A leucine sits at the end of a helix in this MGMT family protein, just before the chain runs out into a loop rich in glycine and arginine. Together with that loop and the nearby helices, it forms the site for the nanobody examined here. Nothing has been tested at the bench: the structures and all effects on binding are a model's predictions.

The target sequence: MARRSIGAEAIEEAVYILLMLIPLGRVTTYSSLARTLGISPRTVGRILSRNRNIVVIPCHRVVMRDGRIGGYTPGGVGIKKRLLELEGVRFRGDRVDPGCVIDIAEMLGVGRRSRAPNI

The starting nanobody: QVQLVESGGGLVQAGGSLRLSCAASGFTLRRSIAHWYRQAPGKEREWVAAIIVPVGTTHYADSVKGRFTISRDNAKNTVYLQMNSLKPEDTAVYYCNVKPLGRTGTTYDYWGQGTQVTVSS

Modelled complex:
């Protein structure tokens, strides 16, 4: 197997770490991850498709911008929807309820104002 | 013992430059997101810039784009804010904030003590 560049490995690690921060009952989007990391949504999708550790790294919590759930390995779209429902994600038809969608940059505090320091 | 210590603040004339440092101890910045915030007297604390340390991707508030640069030096476990073309409205206490990125969803916000930046006309 060809060794990826150091930059590519850092990006993959960052994607996986960010996925592990997504709370139960919430999802994010390919575009939110991409915007946060300064990469394309297609690159995010490619990294997620290579995930070998689906028990620890919850790639099923990434959906399309319009709320469609997209592909999932293993088991396809039906299993992904069922997993999300068991986690408490709500759906409007075939799309995730927008109230369950988080923006990664916002979750990380990018652009967020703070009223008081932590002490 | 986790600590963040800011330094590099001071008094500078409008148009001048300062470089702030935020030195971390007790953990490694490599897997973190770091922020600079600032708070002027009588105002809410305002977000200034962020860096996603492992990849180096940066984000800036509109008020500082093109003038400020956030960066990191992993070997020194330090985040920097280079502030150029300073304006009186940049006068504030500047705070470093670091959120280490855990594998299992653990997030801790660490804050420094702050460093004063005063920009005179």
């Amino acid at each position: 197997m060809a060794r990826r560049s150091i930059g590519a490995e850092a990006i993959e690690e960052a994607v996986y770490i960010l996925l592990m921060l997504i709370p139960l009952g919430r999802v994010t989007t390919y575009s939110s991850l991409a915007r946060t990391l300064g990469i394309s949504p297609r690159t995010v999708g490619r990294i997620l498709s290579r995930n070998r550790n689906i028990v620890v790294i919850p790639c099923h919590r990434v959906v399309m911008r319009d709320g469609r759930i997209g592909g999932y390995t293993p088991g396809g779209v039906g299993i992904k929807k069922r997993l999300l429902e068991l986690e408490g994600v709500r759906f409007r038809g075939d799309r995730v309820d927008p109230g369950c969608v988080i923006d990664i940059a916002e979750m990380l505090g990018v652009g967020r104002r703070s009223r008081a320091p932590n002490i | 013992q986790v600590q963040l210590v800011e330094s590099g603040g001071g008094l500078v004339q409008a148009g001048g430059s300062l470089r702030l440092s935020c030195a971390a101890s007790g953990f490694t910045l490599r897997r973190s997101i770091a922020h600079w915030y600032r708070q002027a007297p009588g105002k809410e604390r305002e977000w200034v810039a962020a860096i996603i340390v492992p990849v180096g991707t940066t984000h800036y508030a509109d008020s500082v784009k093109g003038r400020f640069t956030i960066s990191r030096d992993n070997a020194k476990n330090t985040v920097y804010l280079q502030m150029n073309s300073l304006k009186p409205e940049d006068t504030a206490v500047y705070y470093c904030n670091v959120k280490p990125l855990g594998r299992t969803g653990t997030t801790y916000d660490y804050w420094g003590q702050g460093t004063q930046v005063t920009v005179s006309s």

Residues are numbered sequentially along each chain, without an antibody numbering scheme. At the start, the binder's Ile33 and Lys99 rest against that leucine, target Leu108, while its His35 hydrogen-bonds to the leucine's backbone. CDR2 covers target Ala10, Ile11, Thr36 and Leu37, and binder Arg31 forms a salt bridge with target Glu13. Each mutation is made in the nanobody, on the best design so far.

What does p.Asp109Glu do in CDR3?

Prediction: Predicted affinity is about the same. The aspartate has no stable partner, whereas the longer glutamate forms a salt bridge with target Arg112. That arginine also ends up near binder Lys99, so repulsion may offset the gain. The starting design stays.

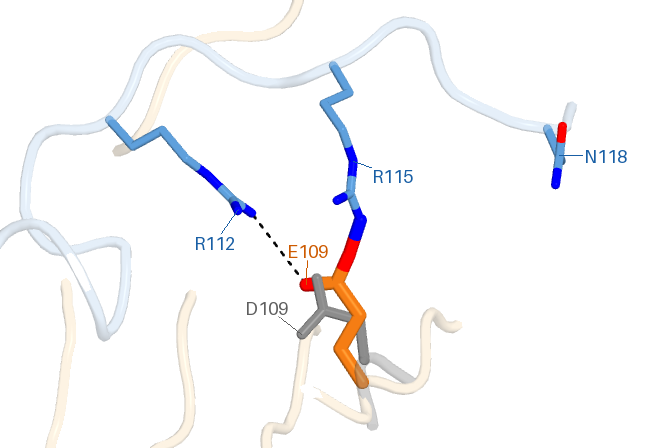
The p.Asp109Glu site, with the old side chain in gray, the new one in orange, and target Arg112, Arg115 and Asn118 in blue. Throughout, dashed lines are the polar contacts of just the one model drawn; only those that persist from model to model count as bonds in the text.

How does p.Val55Trp fare in CDR2?

Prediction: It is expected to hurt badly. Valine fits against target Ala10 and Ile11, but with tryptophan the nanobody cannot be placed reliably. The large ring system probably lacks room against this helix, and valine is kept.

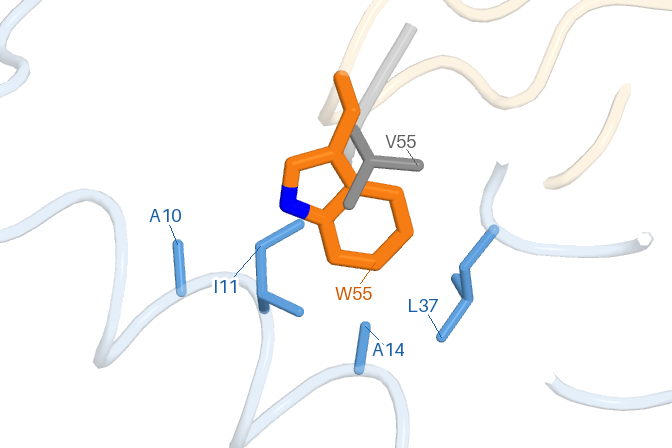
Mutation p.Val55Trp beside target Ala10, Ile11, Ala14 and Leu37.

What happens with p.Ile33Val in CDR1 and p.Ile52Leu in CDR2?

Prediction: The design is level with the start by the score. Binder residue 33 still meets target Leu108, and residue 52 still meets target Thr36 and Leu37, suggesting that similar aliphatic side chains can do these jobs. In the framework, Trp111 gains contact with target Pro117 while Glu44 stops packing against target Arg115. Neither mutation is retained.

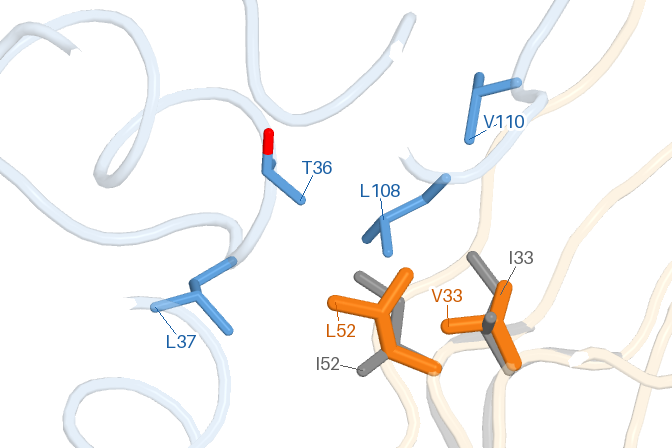
Mutations p.Ile33Val and p.Ile52Leu with target Thr36, Leu37, Leu108 and Val110.

What about p.Ala50Val in CDR2 together with p.Arg103Ser in CDR3?

Prediction: Predicted affinity falls steeply, and the pair is dropped. Beforehand, binder Ala50 just grazes target Val110 and binder Arg103 has no lasting contact. Afterward, no dependable binding arrangement emerges. Valine may crowd the target loop, though this design cannot separate the two mutations.

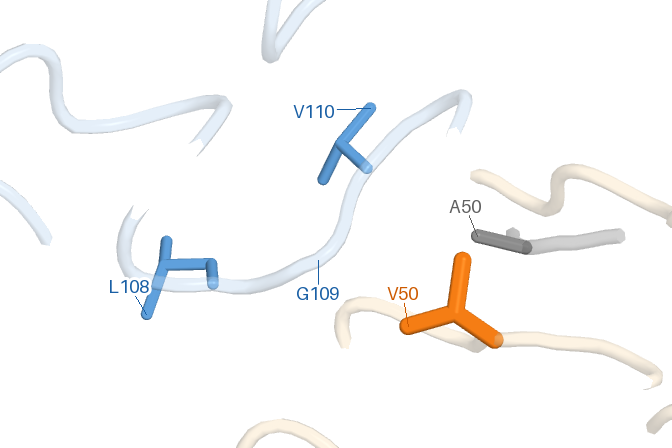
Mutation p.Ala50Val near target Leu108, Gly109 and Val110.

Where do p.Thr57Gln in CDR2 and p.Gly105Ile in CDR3 lead?

Prediction: They are expected to make little difference. Glutamine lies against target Leu37 and Gly38 but lacks threonine's hydrogen bond to the Leu37 backbone. Binder residue 105 finds no consistent partner in either form. Other contacts disappear, including the bond from binder Tyr37 to the backbone of target Gly109, and it is unclear why the losses cost so little. The start remains the best design so far.

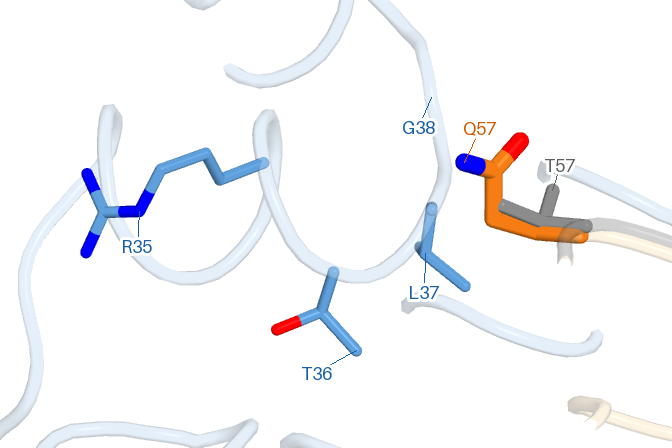
Mutation p.Thr57Gln alongside target Arg35, Thr36, Leu37 and Gly38.

What is the effect of p.Arg103Asn alone?

Prediction: Predicted affinity holds steady. Neither side chain engages the target consistently, which may be why removing the charge hardly registers. Binder Glu44 again loses its packing against target Arg115. The mutation is left behind.

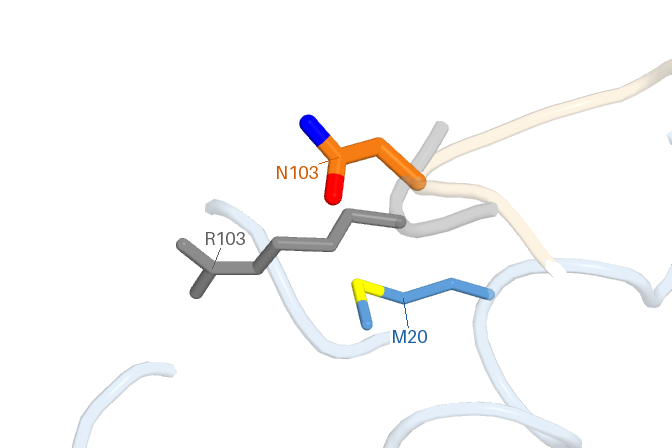
Mutation p.Arg103Asn shown with target Met20.

And a hydrophobic residue at the same position, p.Arg103Ile?

Prediction: By the score, it roughly ties with the start and is not adopted. Isoleucine only brushes target Leu21, and the same packing by binder Glu44 is lost. With two quite different replacements tolerated here, p.Ala50Val becomes the likelier cause of the earlier drop, although serine is never tried alone.

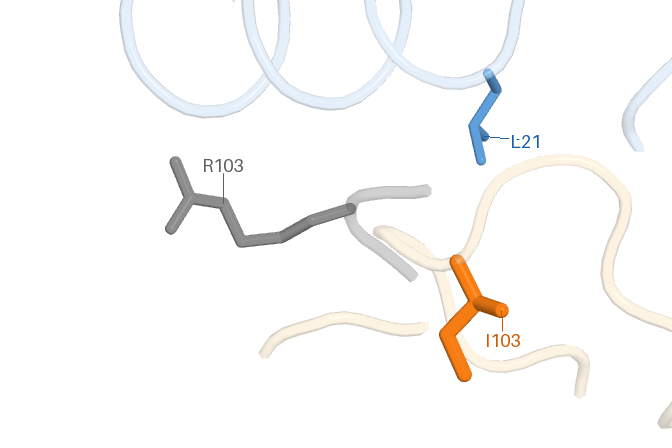
Mutation p.Arg103Ile near target Leu21, with the old binder overlaid on the new pose.

What comes of pairing p.Arg31Lys in CDR1 with p.Gly102Tyr in CDR3?

Prediction: The pair is predicted to boost binding. Lysine keeps arginine's contact with target Ile17 but, in this structure, loses the salt bridge to target Glu13. Tyrosine lightly touches target Leu21, where glycine skims both Ile17 and Leu21. Binder Tyr37 also loses its bond to target Gly109. These contacts do not explain the gain, and neither mutation can be credited alone. Both are carried forward in the best design so far.

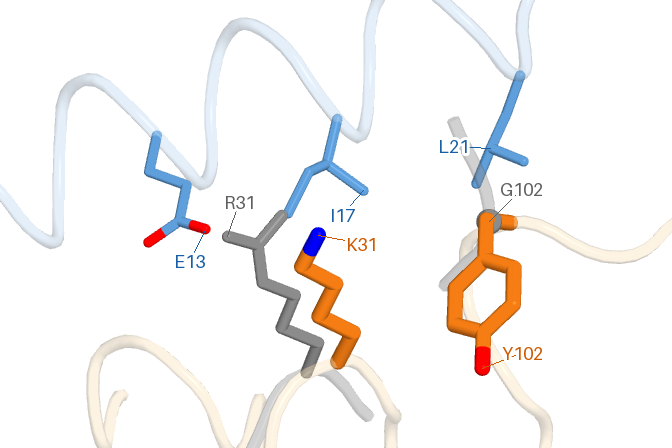
Mutations p.Arg31Lys and p.Gly102Tyr with target Glu13, Ile17 and Leu21.

How does this design respond to p.His59Ala in CDR2 plus p.Arg103Ile?

Prediction: Predicted affinity is far lower, so both are discarded. Binder His59 hydrogen-bonds to the backbone of target Thr36 and nestles against Thr36 and Val110, while binder Arg103 now grazes target Leu21. The variant has no trustworthy placement. Since p.Arg103Ile is neutral in the starting design, losing the histidine is the more plausible cause.

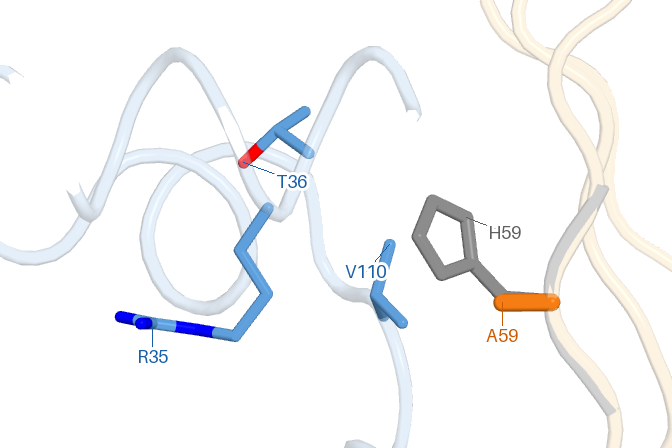
Mutation p.His59Ala superimposed on the earlier design's pose, with target Arg35, Thr36 and Val110.

What if the mutations are p.His59Lys and p.Asp109Asn?

Prediction: This design is far inferior by the score and is set aside. Binder Asp109 has no regular contact to lose, yet the model cannot settle on a complex. Suspicion again falls on binder position 59, where a flexible, charged lysine may be unable to reproduce the packing and hydrogen bond of a compact ring.

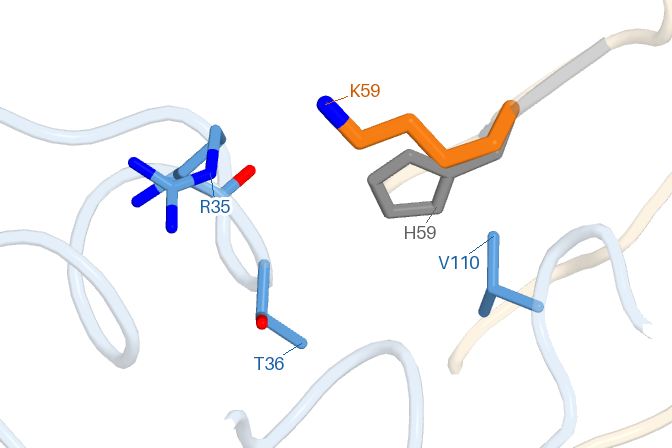
Mutation p.His59Lys placed on the earlier design's pose, beside target Arg35, Thr36 and Val110.

What does the isomer swap p.Leu101Ile do in CDR3?

Prediction: It is predicted to diminish binding greatly. In the best design so far, binder Leu101 spans target Leu21 and Leu108. Isoleucine contacts target Ile17 and Leu21 instead, giving up Leu108. Both side chains are hydrophobic and equal in size, so the position of the branch probably matters. Leucine stays.

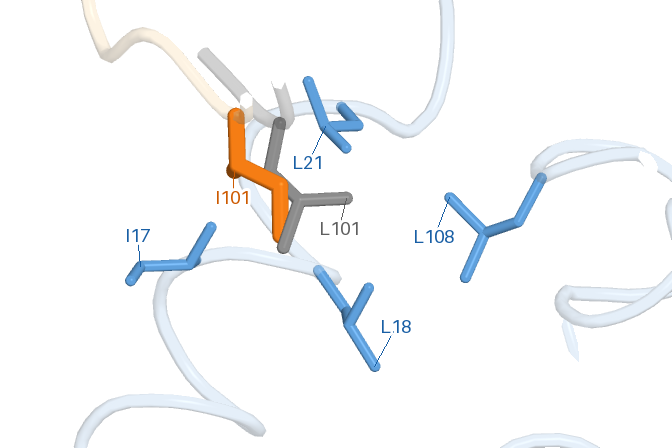
Mutation p.Leu101Ile among target Ile17, Leu18, Leu21 and Leu108.

How do p.Leu101Met and p.Arg103Lys perform together?

Prediction: They are expected to hurt severely, and neither is kept. Methionine trades target Leu21 and Leu108 for Tyr16, Ile17 and Met20, and lysine loses arginine's faint contact with Leu21. The nanobody shifts, its Ile33 reaching target Ile17 and Leu18, and its His35 packing against target Leu108 instead of Gly109 and Val110. Given the tolerance at binder position 103, the result again suggests that leucine's shape matters at 101.

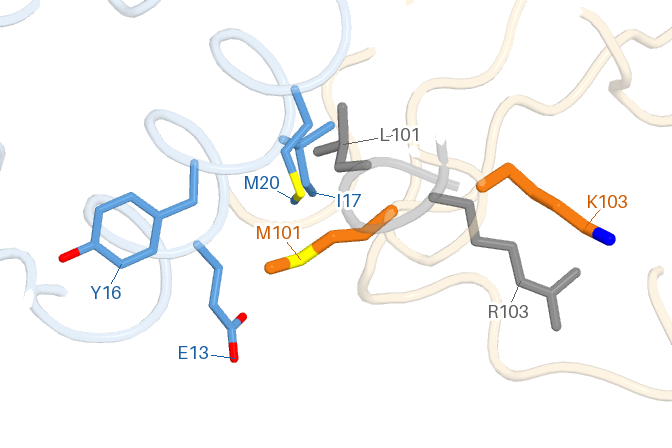
Mutations p.Leu101Met and p.Arg103Lys with target Glu13, Tyr16, Ile17 and Met20, the old binder overlaid on the new pose.

What follows from p.Gly56Ala in CDR2 and p.Lys99Arg in CDR3?

Prediction: Predicted affinity rises, making this the best design so far. Binder residue 56 has no persistent target contact before or after. Arginine preserves lysine's packing against target Leu108 but comes close to target Arg112, a like charge. The contacts offer no clear explanation. Alanine might stiffen its loop, or arginine might fit the helix end better, but neither is tested alone.

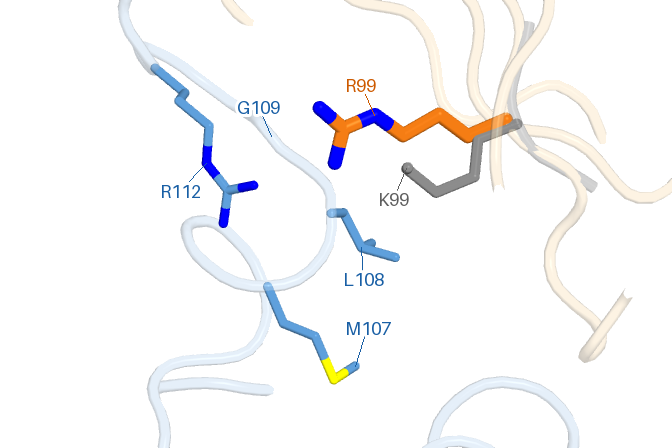
Mutation p.Lys99Arg next to target Met107, Leu108, Gly109 and Arg112.

How does p.His35Asn play out in CDR1?

Prediction: Predicted affinity falls sharply. Histidine bonds to the backbone of target Leu108 and lies along Gly109 and Val110. With asparagine, the nanobody's position becomes uncertain. Asparagine can form hydrogen bonds too, so the ring's reach and packing surface are probably what is missed. Histidine is retained.

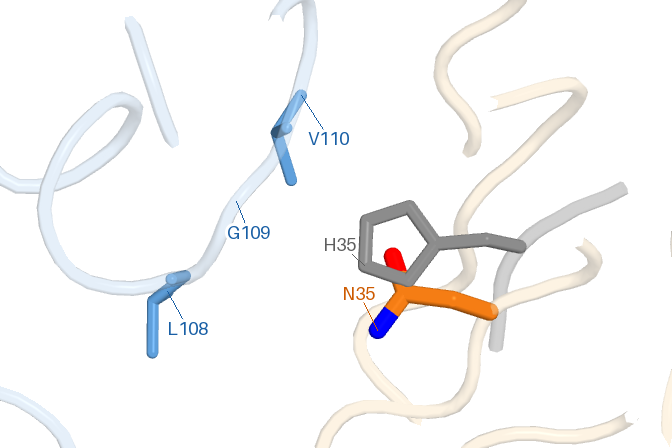
Mutation p.His35Asn with target Leu108, Gly109 and Val110.

What does p.Pro54Ile change in CDR2?

Prediction: It is expected to help. Proline makes only glancing contact with target Ala10, whereas isoleucine settles against target Glu13 and Ala14. Covering the alanine and the carbon stem of the glutamate is a plausible source of the gain, though removing proline may also relax the loop. The mutation joins the best design so far.

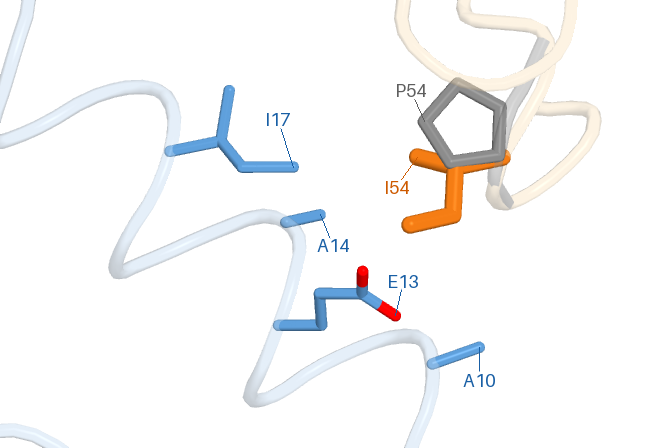
Mutation p.Pro54Ile beside target Ala10, Glu13, Ala14 and Ile17.

What is the result of p.Ile54Glu combined with p.Arg99Leu?

Prediction: The design is much inferior by the score and is not kept. In its parent, binder Ile54 covers target Glu13 and Ala14, and binder Arg99 now hydrogen-bonds to the backbone of target Met107. The variant yields no convincing complex. Glutamate would put a negative charge beside Glu13, and leucine's side chain cannot make the hydrogen bond, so either or both could be responsible.

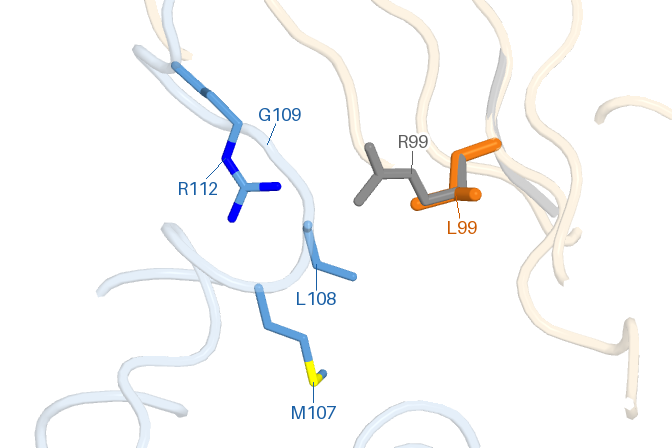
Mutation p.Arg99Leu overlaid on the earlier design's pose, with target Met107, Leu108, Gly109 and Arg112.

The best design overall carries p.Arg31Lys, p.Pro54Ile, p.Gly56Ala, p.Lys99Arg and p.Gly102Tyr. Its predicted affinity is far higher than that of the start, and its interface is modelled with confidence.

Its sequence: QVQLVESGGGLVQAGGSLRLSCAASGFTLRKSIAHWYRQAPGKEREWVAAIIVIVATTHYADSVKGRFTISRDNAKNTVYLQMNSLKPEDTAVYYCNVRPLYRTGTTYDYWGQGTQVTVSS

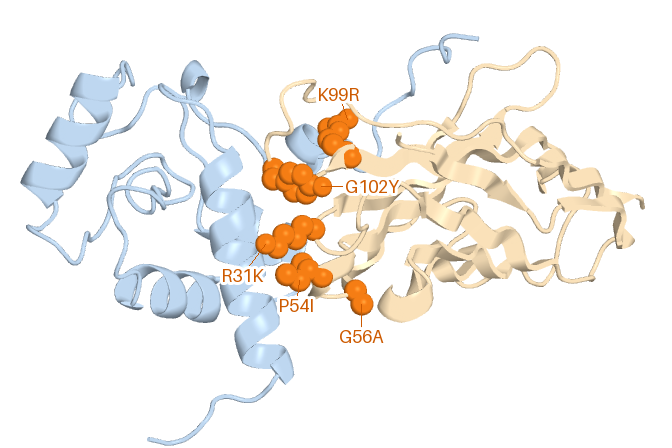
The whole final complex, with the target in pale blue, the binder in pale orange and the side chains that differ from the start as orange spheres.

For this target, the predictions favor a binder that combines backbone hydrogen bonds with closely fitted hydrophobic packing. Histidines at binder positions 35 and 59 do both, bonding to target Leu108 and Thr36 respectively, while binder Arg99 bonds to target Met107. For packing, the favored binder residues are leucine at 101, isoleucine at 54 and a compact valine at 55, with some latitude among aliphatic side chains at 33 and 52.

Near target Glu13, the final model places positive charge, with salt bridges from binder Arg30 and Lys31. The binder's Lys31 and Tyr102 are supported only as a pair, as are its Ala56 and Arg99, and changing its position 103 alone offers little. The predictions argue against replacing either histidine, reshaping binder Leu101 or putting a bulky ring at 55. More tentatively, they also disfavor extra bulk at binder position 50, an acid at 54 and a purely hydrophobic side chain at 99.